Mutating a minibinder against RraB

The target is the ribonuclease E inhibitor RraB from Pseudoalteromonas carrageenovora.

Target sequence: MNPDLNSINNVFAKMDSNDWGISGDLKWGFFFFSSEKGYLDQIFLELKEHSYVVENIYQNENHEWILQVSKIEVLEPEKLYRRCLAFNQLAETYNAYFDGWDVGNSV

Starting binder sequence: NLEINPEGEVILRFASEEELRAGLARSLDDLAEAVARGARRIVLTSADGVRVELFVDDQGEPNVIRIQVPAEIRALAHELVRRVRAQ

In silico complex, binder last:
């Protein structure tokens, strides 16, 4: 994906105006794609060492494999931006594609 | 034929988490089409406290702001993001 710091800042501003508690822990989700499950398994093995949890690994109707991981942590806009850049690099290492993120309450 | 309000929003309300899951799954194409018709924000809520928000930023990129849901609903919300991008 192509992360944009201004877009991330806007999301944080919207969460703050809705009282999401952006200074505390939130559940951050990240999505990886590959034509082969084995590449996603390798990404998970690396992410497991950094306390990520696998939420789901599945194949969509286009026969693409998707890895959905999450981590409960405090992020700031610059940290999320750098995380997206790092995940682009991780995905490229394993013939995969980093496709984005989402956020939710930890509870 | 989902209605976009004057503020550019599509707002859907469900009686429960399960009805929200089923409704989102049925409505993926209609919600993506609403974004193509100019919707900038999608909000799905349930009476038992589940909330999913998606908005489209100034660059046209869909973002999900809030998910208090099982992995299945998070996966459906991400599938909506993918369909919005594909248009």
């Amino acid at each position: 994906m192509n992360p944009d710091l201004n877009s991330i800042n806007n999301v944080f501003a919207k969460m703050d105006s809705n009282d999401w508690g952006i200074s505390g822990d939130l559940k951050w989700g990240f999505f990886f794609f590959s034509s082969e499950k084995g590449y996603l398994d390798q990404i998970f093995l690396e992410l497991k060492e950094h306390s990520y949890v696998v939420e789901n690994i599945y194949q969509n109707e286009n026969h693409e494999w998707i890895l959905q991981v999450s981590k409960i942590e405090v992020l700031e806009p610059e940290k999320l931006y750098r995380r997206c850049l790092a995940f682009n690099q991780l995905a490229e290492t394993y013939n995969a594609y980093f496709d984005g993120w989402d956020v939710g309450n930890s509870v | 034929n989902l209605e976009i309000n004057p503020e550019g929003e599509v707002i859907l309300r469900f009686a429960s988490e399960e009805e929200l899951r089923a409704g989102l799954a049925r409505s993926l194409d209609d919600l993506a089409e609403a974004v193509a018709r100019g919707a900038r924000r999608i909000v799905l809520t349930s009476a038992d406290g589940v909330r999913v928000e998606l908005f489209v930023d100034d660059q046209g990129e869909p973002n999900v702001i809030r998910i208090q849901v099982p992995a299945e609903i998070r996966a459906l919300a991400h599938e909506l993001v993918r369909r919005v991008r594909a248009q």

All structures and binding effects described here come from a computer model, and none has been measured.

The first variant mutates binder Ala75 to Trp. The alanine sits in the binder's second helix and rests against target Tyr58. Predicted binding is weaker, and the starting design remains the running best. The model cannot place this variant on the target with confidence, so its contacts are unknown, but a large indole ring may not fit where a methyl group did.

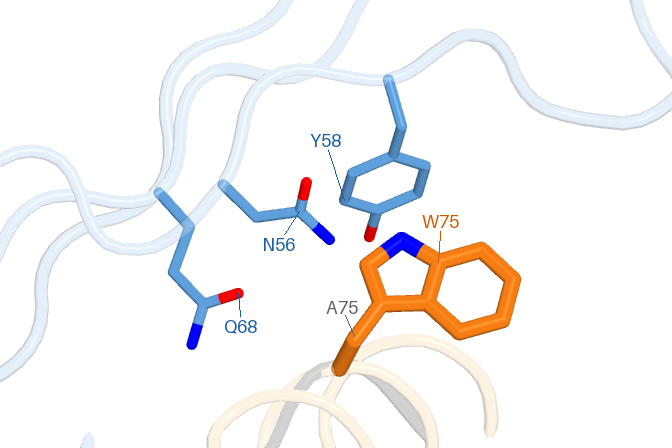
Ala75 to Trp, laid onto the earlier design's pose, with the old side chain in gray, the new one in orange and target Asn56, Tyr58 and Gln68 in blue. The close-ups each come from a single predicted structure, whose polar contacts are dashed; some don't hold up in repeat predictions, and the text doesn't count them.

Binder Gln68, a loop residue that only grazes target Asn105, is mutated to Gly. Predicted binding is essentially unchanged, so the mutation is not kept. Glycine brushes target Asn105 and Val107, and the glutamine side chain was probably contributing little.

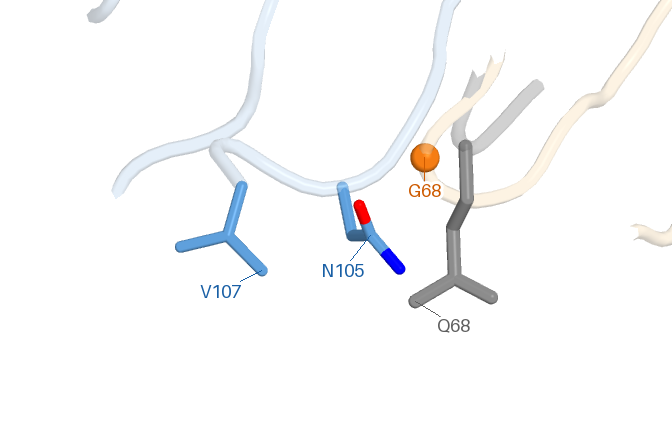
Gln68 to Gly, with target Asn105 and Val107.

The same lightly engaged binder residue is changed again, Gln68 to Arg. By the score, this variant is level with the starting design, which stays in place. Arginine forms a hydrogen bond with target Asn105, but through its backbone. With both a long charged side chain and none at all tolerated, the position seems fairly indifferent.

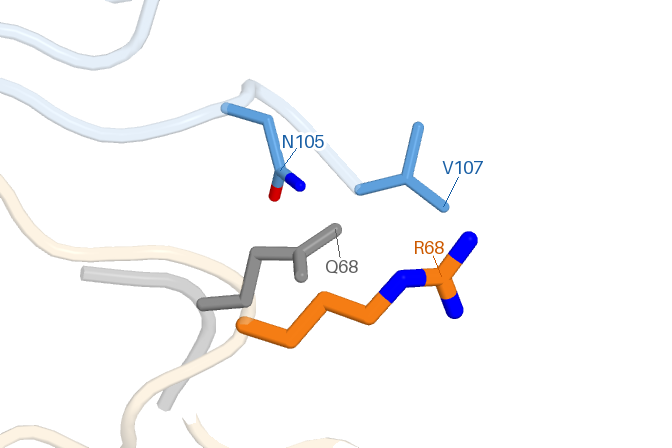
Gln68 to Arg, with target Asn105 and Val107.

Back on the second helix, binder Ala75 to Val enlarges the side chain facing target Tyr58. The variant is less likely to bind, by the model, and is dropped. Again no reliable pose emerges. Even a modest increase in size may be too much here, and valine, which branches next to the backbone, also suits a helix less well than alanine.

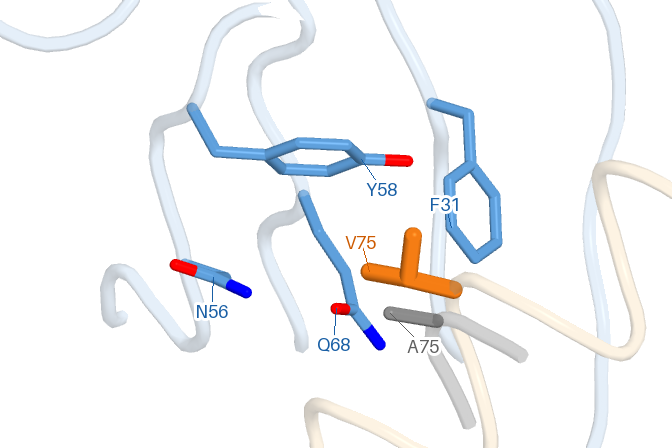
Ala75 to Val, with target Phe31, Asn56, Tyr58 and Gln68.

Asp57 to Asn alters a residue on the binder's third strand that touches target Ser7 and hydrogen-bonds to it. Predicted binding hardly moves, and the aspartate stays. Asparagine keeps both interactions while a few neighboring contacts shift. A serine hydroxyl can pair with an amide or a carboxylate, which probably makes the charge dispensable.

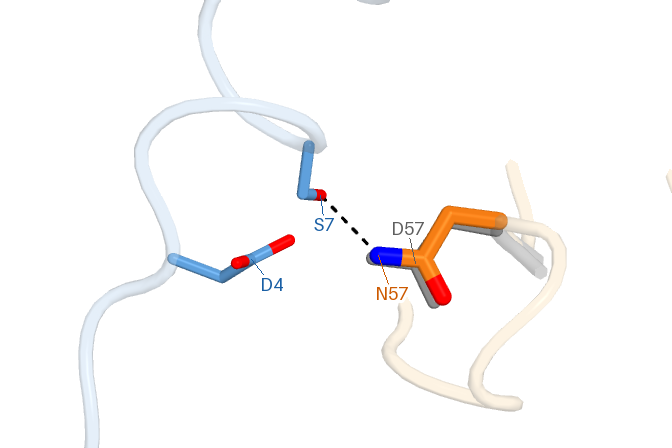
Asp57 to Asn, with target Asp4 and Ser7.

On the same strand, binder Phe55 lies against Val11 and Lys14 of a target helix, and the mutation is Phe55 to Leu. This variant is predicted to bind more tightly and becomes the running best. Leucine touches only Lys14, while binder Ile65 takes up contact with target Val11. Binder Arg74 loses its salt bridge to target Asp102 and meets target Glu55. The smaller hydrophobic side chain may let the surfaces settle together better, though no single contact explains the gain.

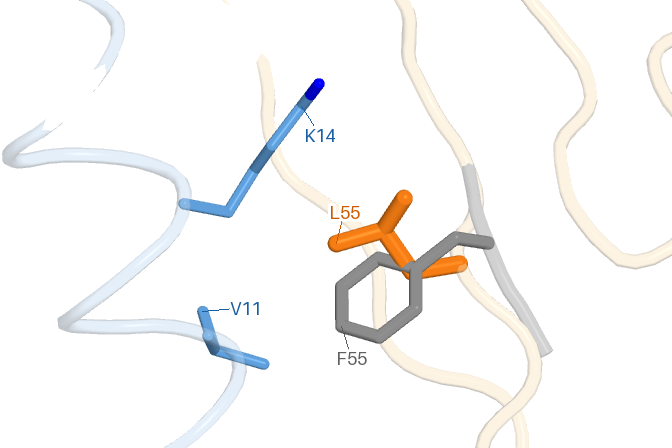
Phe55 to Leu, with target Val11 and Lys14.

Asn63 to Gly removes a side chain on the binder's fourth strand that leans on target Val11. Predicted binding is reduced, and the asparagine is retained. Glycine scarcely reaches target Val11 or Trp101. Despite new polar contacts elsewhere, binder Ile65 loses its packing on target Val11, and binder Arg66 its packing on target Val103 and Gly104. Glycine's flexibility may loosen the strand as a whole.

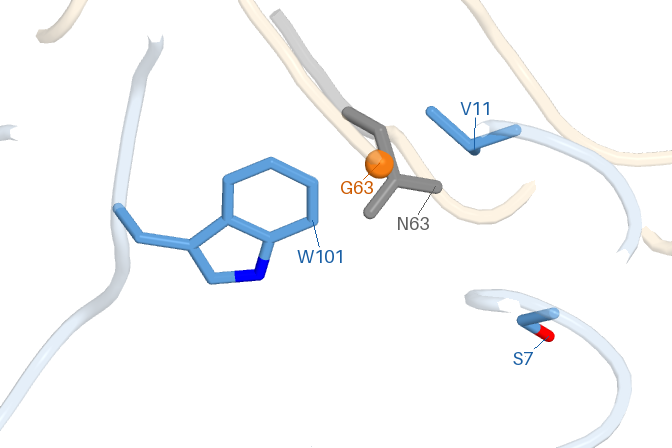
Asn63 to Gly, with target Ser7, Val11 and Trp101.

Binder Arg82, in the second helix, covers target Phe33 and forms salt bridges with target Glu64 and Asp99. Mutating Arg82 to Val gives a variant that is inferior by the score and is set aside. Valine still touches Phe33 but makes neither salt bridge. Arginine probably fits because it offers both a hydrocarbon stem for the ring and a positive tip for the acids.

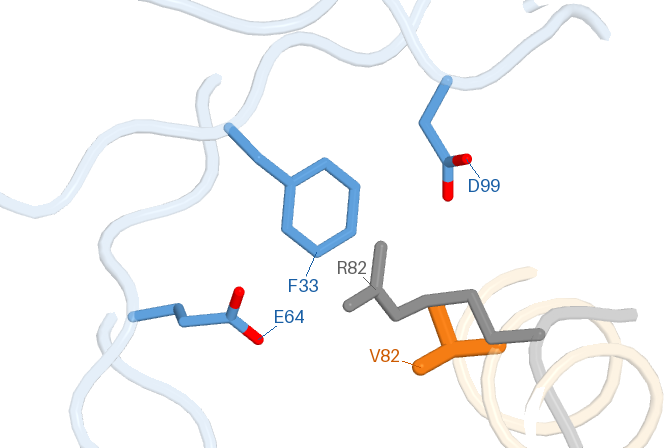
Arg82 to Val, with target Phe33, Glu64 and Asp99.

Next comes Arg66 to Trp, on the binder's fourth strand. The arginine lies along target Asp102, Val103 and Gly104, forms a salt bridge with Asp102, and hydrogen-bonds to the backbones of target Lys27 and Val103. Predicted binding is much stronger, making this the running best. Tryptophan keeps the packing, extends it to Lys27, and hydrogen-bonds to Asp102 and the Val103 backbone. Its own backbone pairs with target Val103 and Asn105, and that of binder Val64 also pairs with Val103. The broad ring seems to secure the binder strand against the target strand, more than repaying the lost salt bridge.

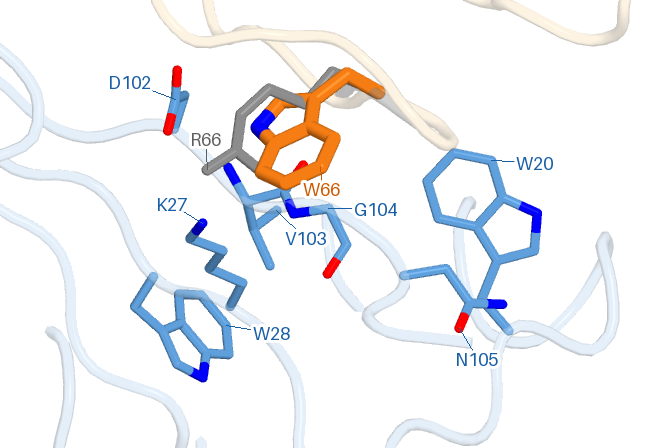
Arg66 to Trp, with target Trp20, Lys27, Trp28 and Asp102 through Asn105.

Trp66 to Phe puts a smaller ring in this binder position, between target Lys27 and the Asp102 strand. The variant is predicted to bind far more weakly, so tryptophan stays. Phenylalanine still covers target Asp102 through Gly104, but loses Lys27, the side-chain hydrogen bonding and the backbone bond to target Asn105. Binder Val64 also lets go of the target strand. Aromatic character alone appears insufficient: the indole's size, its NH donor or both probably matter.

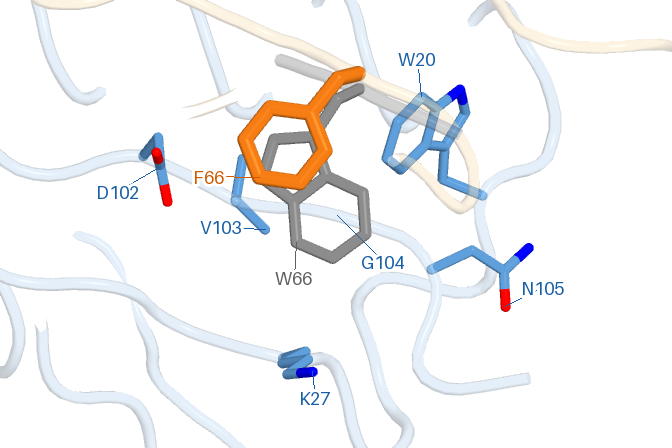
Trp66 to Phe, with target Trp20, Lys27 and Asp102 through Asn105.

His78 to Ala shortens a residue of the binder's second helix that contacts target Phe31, Phe33 and Asp99 and hydrogen-bonds to the last of these. Predicted binding is sharply reduced, and the mutation is discarded. Alanine reaches only Phe31, and binder Arg82 and Arg85 each lose a polar link to Asp99. Histidine likely anchors this patch, since its ring can both lie against aromatics and donate a hydrogen bond.

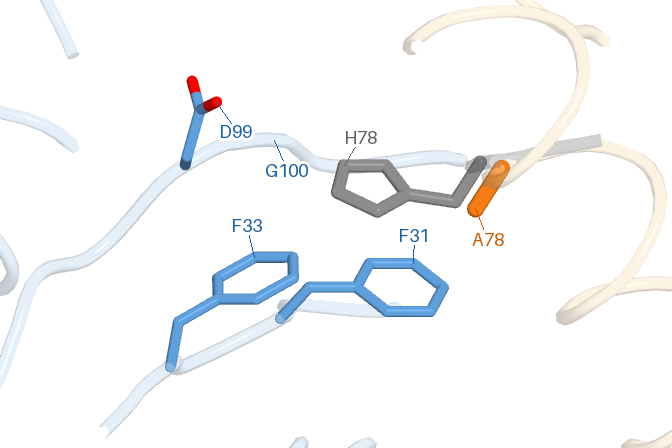
His78 to Ala, with target Phe31, Phe33, Asp99 and Gly100.

Binder Val64 touches target Asp102 and pairs backbone to backbone with target Val103. Val64 to Ile adds one carbon, and the variant is much less likely to bind, by the model. The valine is kept. Isoleucine still touches Asp102, but the backbone bond disappears and binder His78 shifts away from target Asp99. The extra bulk may pry the strands apart and disturb the neighboring helix, a reminder that a conservative mutation can be costly in a close fit.

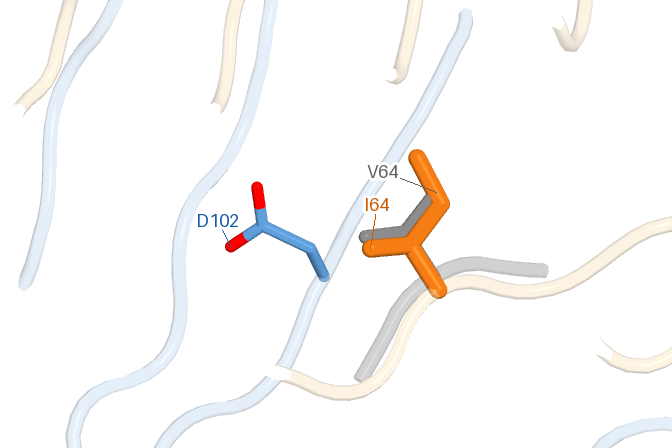
Val64 to Ile, with target Asp102.

Ala75 to Trp is now tested in the binder carrying Leu55 and Trp66, where the alanine still meets target Tyr58. The result is far inferior by the score and is not carried forward. This time there is a pose to inspect: tryptophan contacts Tyr58, but binder His78 and Arg85 lose their hydrogen bonds to target Asp99. The bulky ring probably displaces the helix, which fits the earlier losses with larger residues here.

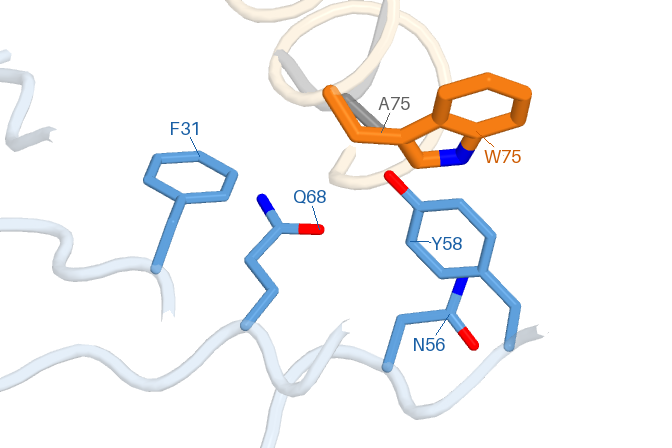
Ala75 to Trp, with target Phe31, Asn56, Tyr58 and Gln68.

Ile67 to Glu places a charge on the binder's fourth strand, where isoleucine lies against target Trp20. Predicted binding is improved, and the variant takes over as the running best. Glutamate maintains the Trp20 contact, and new hydrogen bonds join binder Asn63 to target Ser7 and binder Arg82 to target Tyr97. Glutamate itself gains no partner, so the cause is unclear. A flexible side chain with a polar end may simply sit better here.

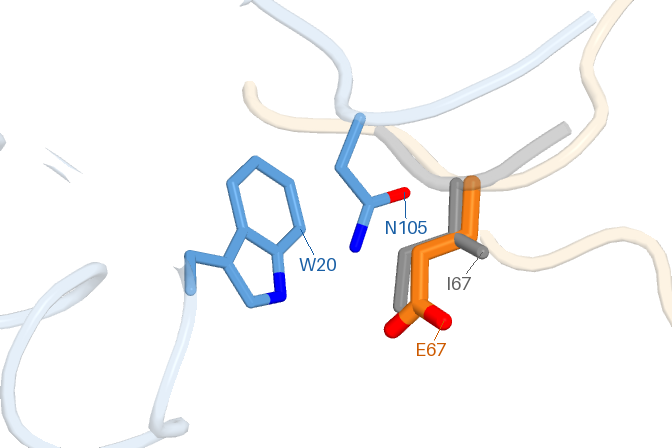
Ile67 to Glu, with target Trp20 and Asn105.

In the adjoining loop, binder Val69 has only a glancing contact with target Val107. With Val69 to Ala, predicted binding is stronger, and this becomes the running best. Alanine has no steady contact with the target. The two hydrogen bonds just gained vanish, as does the packing of binder Ile65 on target Met15. The contacts do not account for the improvement, though a smaller residue might ease the loop's conformation.

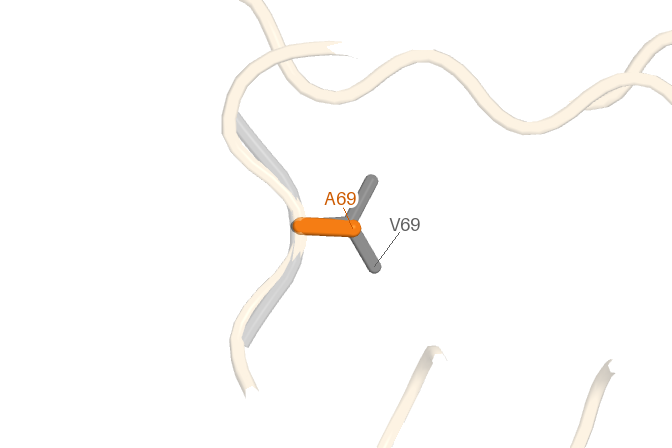
Val69 to Ala, with no target residue near enough to be drawn.

Glu67 to Gln removes the charge from the binder residue resting on target Trp20. Predicted binding is about the same, so glutamate remains. Glutamine keeps that contact, and a few others appear, including a backbone bond between binder Gln68 and target Asn105. This suggests that the earlier gain over isoleucine owed more to shape or polarity than to negative charge.

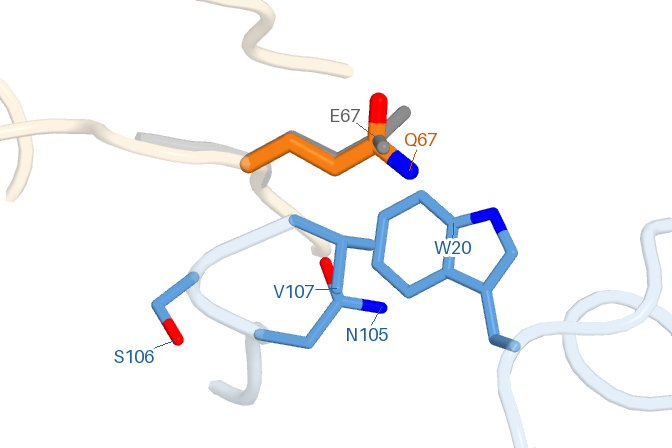
Glu67 to Gln, with target Trp20, Asn105, Ser106 and Val107.

Arg41 to Tyr changes a residue on the binder's second strand whose positive charge sits near that of target Lys14. The score does not clearly separate this variant from the running best, and it is not adopted. Tyrosine replaces the like-charge pairing with packing against the lysine. Any repulsion was perhaps mild, as it often is between flexible side chains that water can reach.

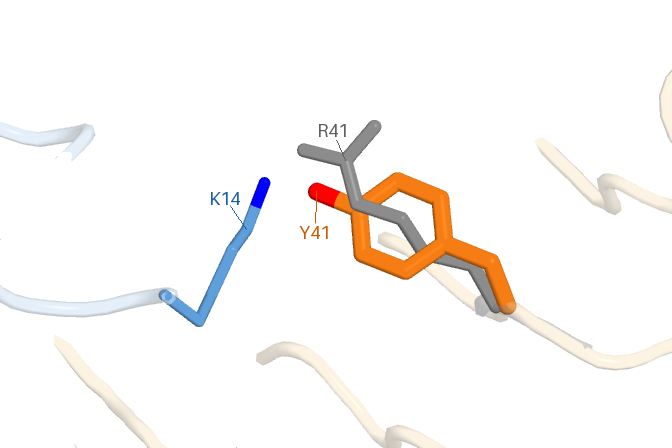
Arg41 to Tyr, with target Lys14.

Binder Ala71, in the second helix, touches target Glu55 and hydrogen-bonds through its backbone to target Gln68. Ala71 to Ser leaves predicted binding effectively unchanged, and the alanine stays. Serine preserves both contacts, and its hydroxyl appears to find no new partner on the target.

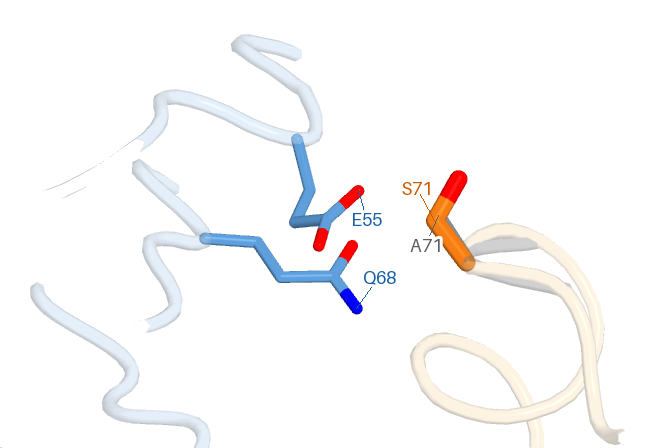
Ala71 to Ser, with target Glu55 and Gln68.

The best design overall carries Phe55 to Leu, Arg66 to Trp, Ile67 to Glu and Val69 to Ala. Its interface is modelled with confidence, and it is predicted to bind far more tightly than the starting design.

Final binder sequence: NLEINPEGEVILRFASEEELRAGLARSLDDLAEAVARGARRIVLTSADGVRVELLVDDQGEPNVIWEQAPAEIRALAHELVRRVRAQ

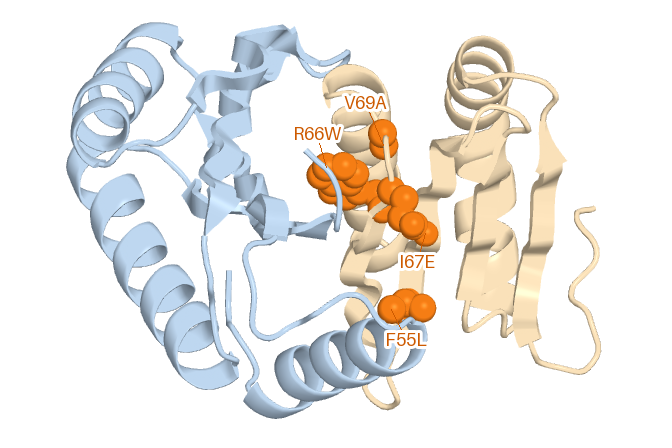
The final complex, with the target in pale blue, the binder in pale orange and the side chains that differ from the start as orange spheres.

The predictions favor a binder that holds two parts of RraB. One is the target strand from Asp102 to Gly104, met by the binder's fourth strand. It prefers tryptophan at binder position 66 for broad packing and hydrogen bonding, valine at 64 for close backbone pairing, and asparagine over glycine at 63. The other is the aromatic and acidic patch of target Phe31, Phe33, Glu64 and Asp99, met by the binder's second helix. It favors histidine at binder position 78 and arginine at 82, with a small alanine at 75 facing target Tyr58.

Around these anchors, the model prefers leucine to phenylalanine at binder position 55, polar glutamate or glutamine at 67, and alanine at 69. The mutations tried at binder positions 41, 57, 68 and 71 make little difference. The predictions argue against adding bulk at 64 or 75, shrinking the ring at 66, or stripping away the side chains that engage target Asp99.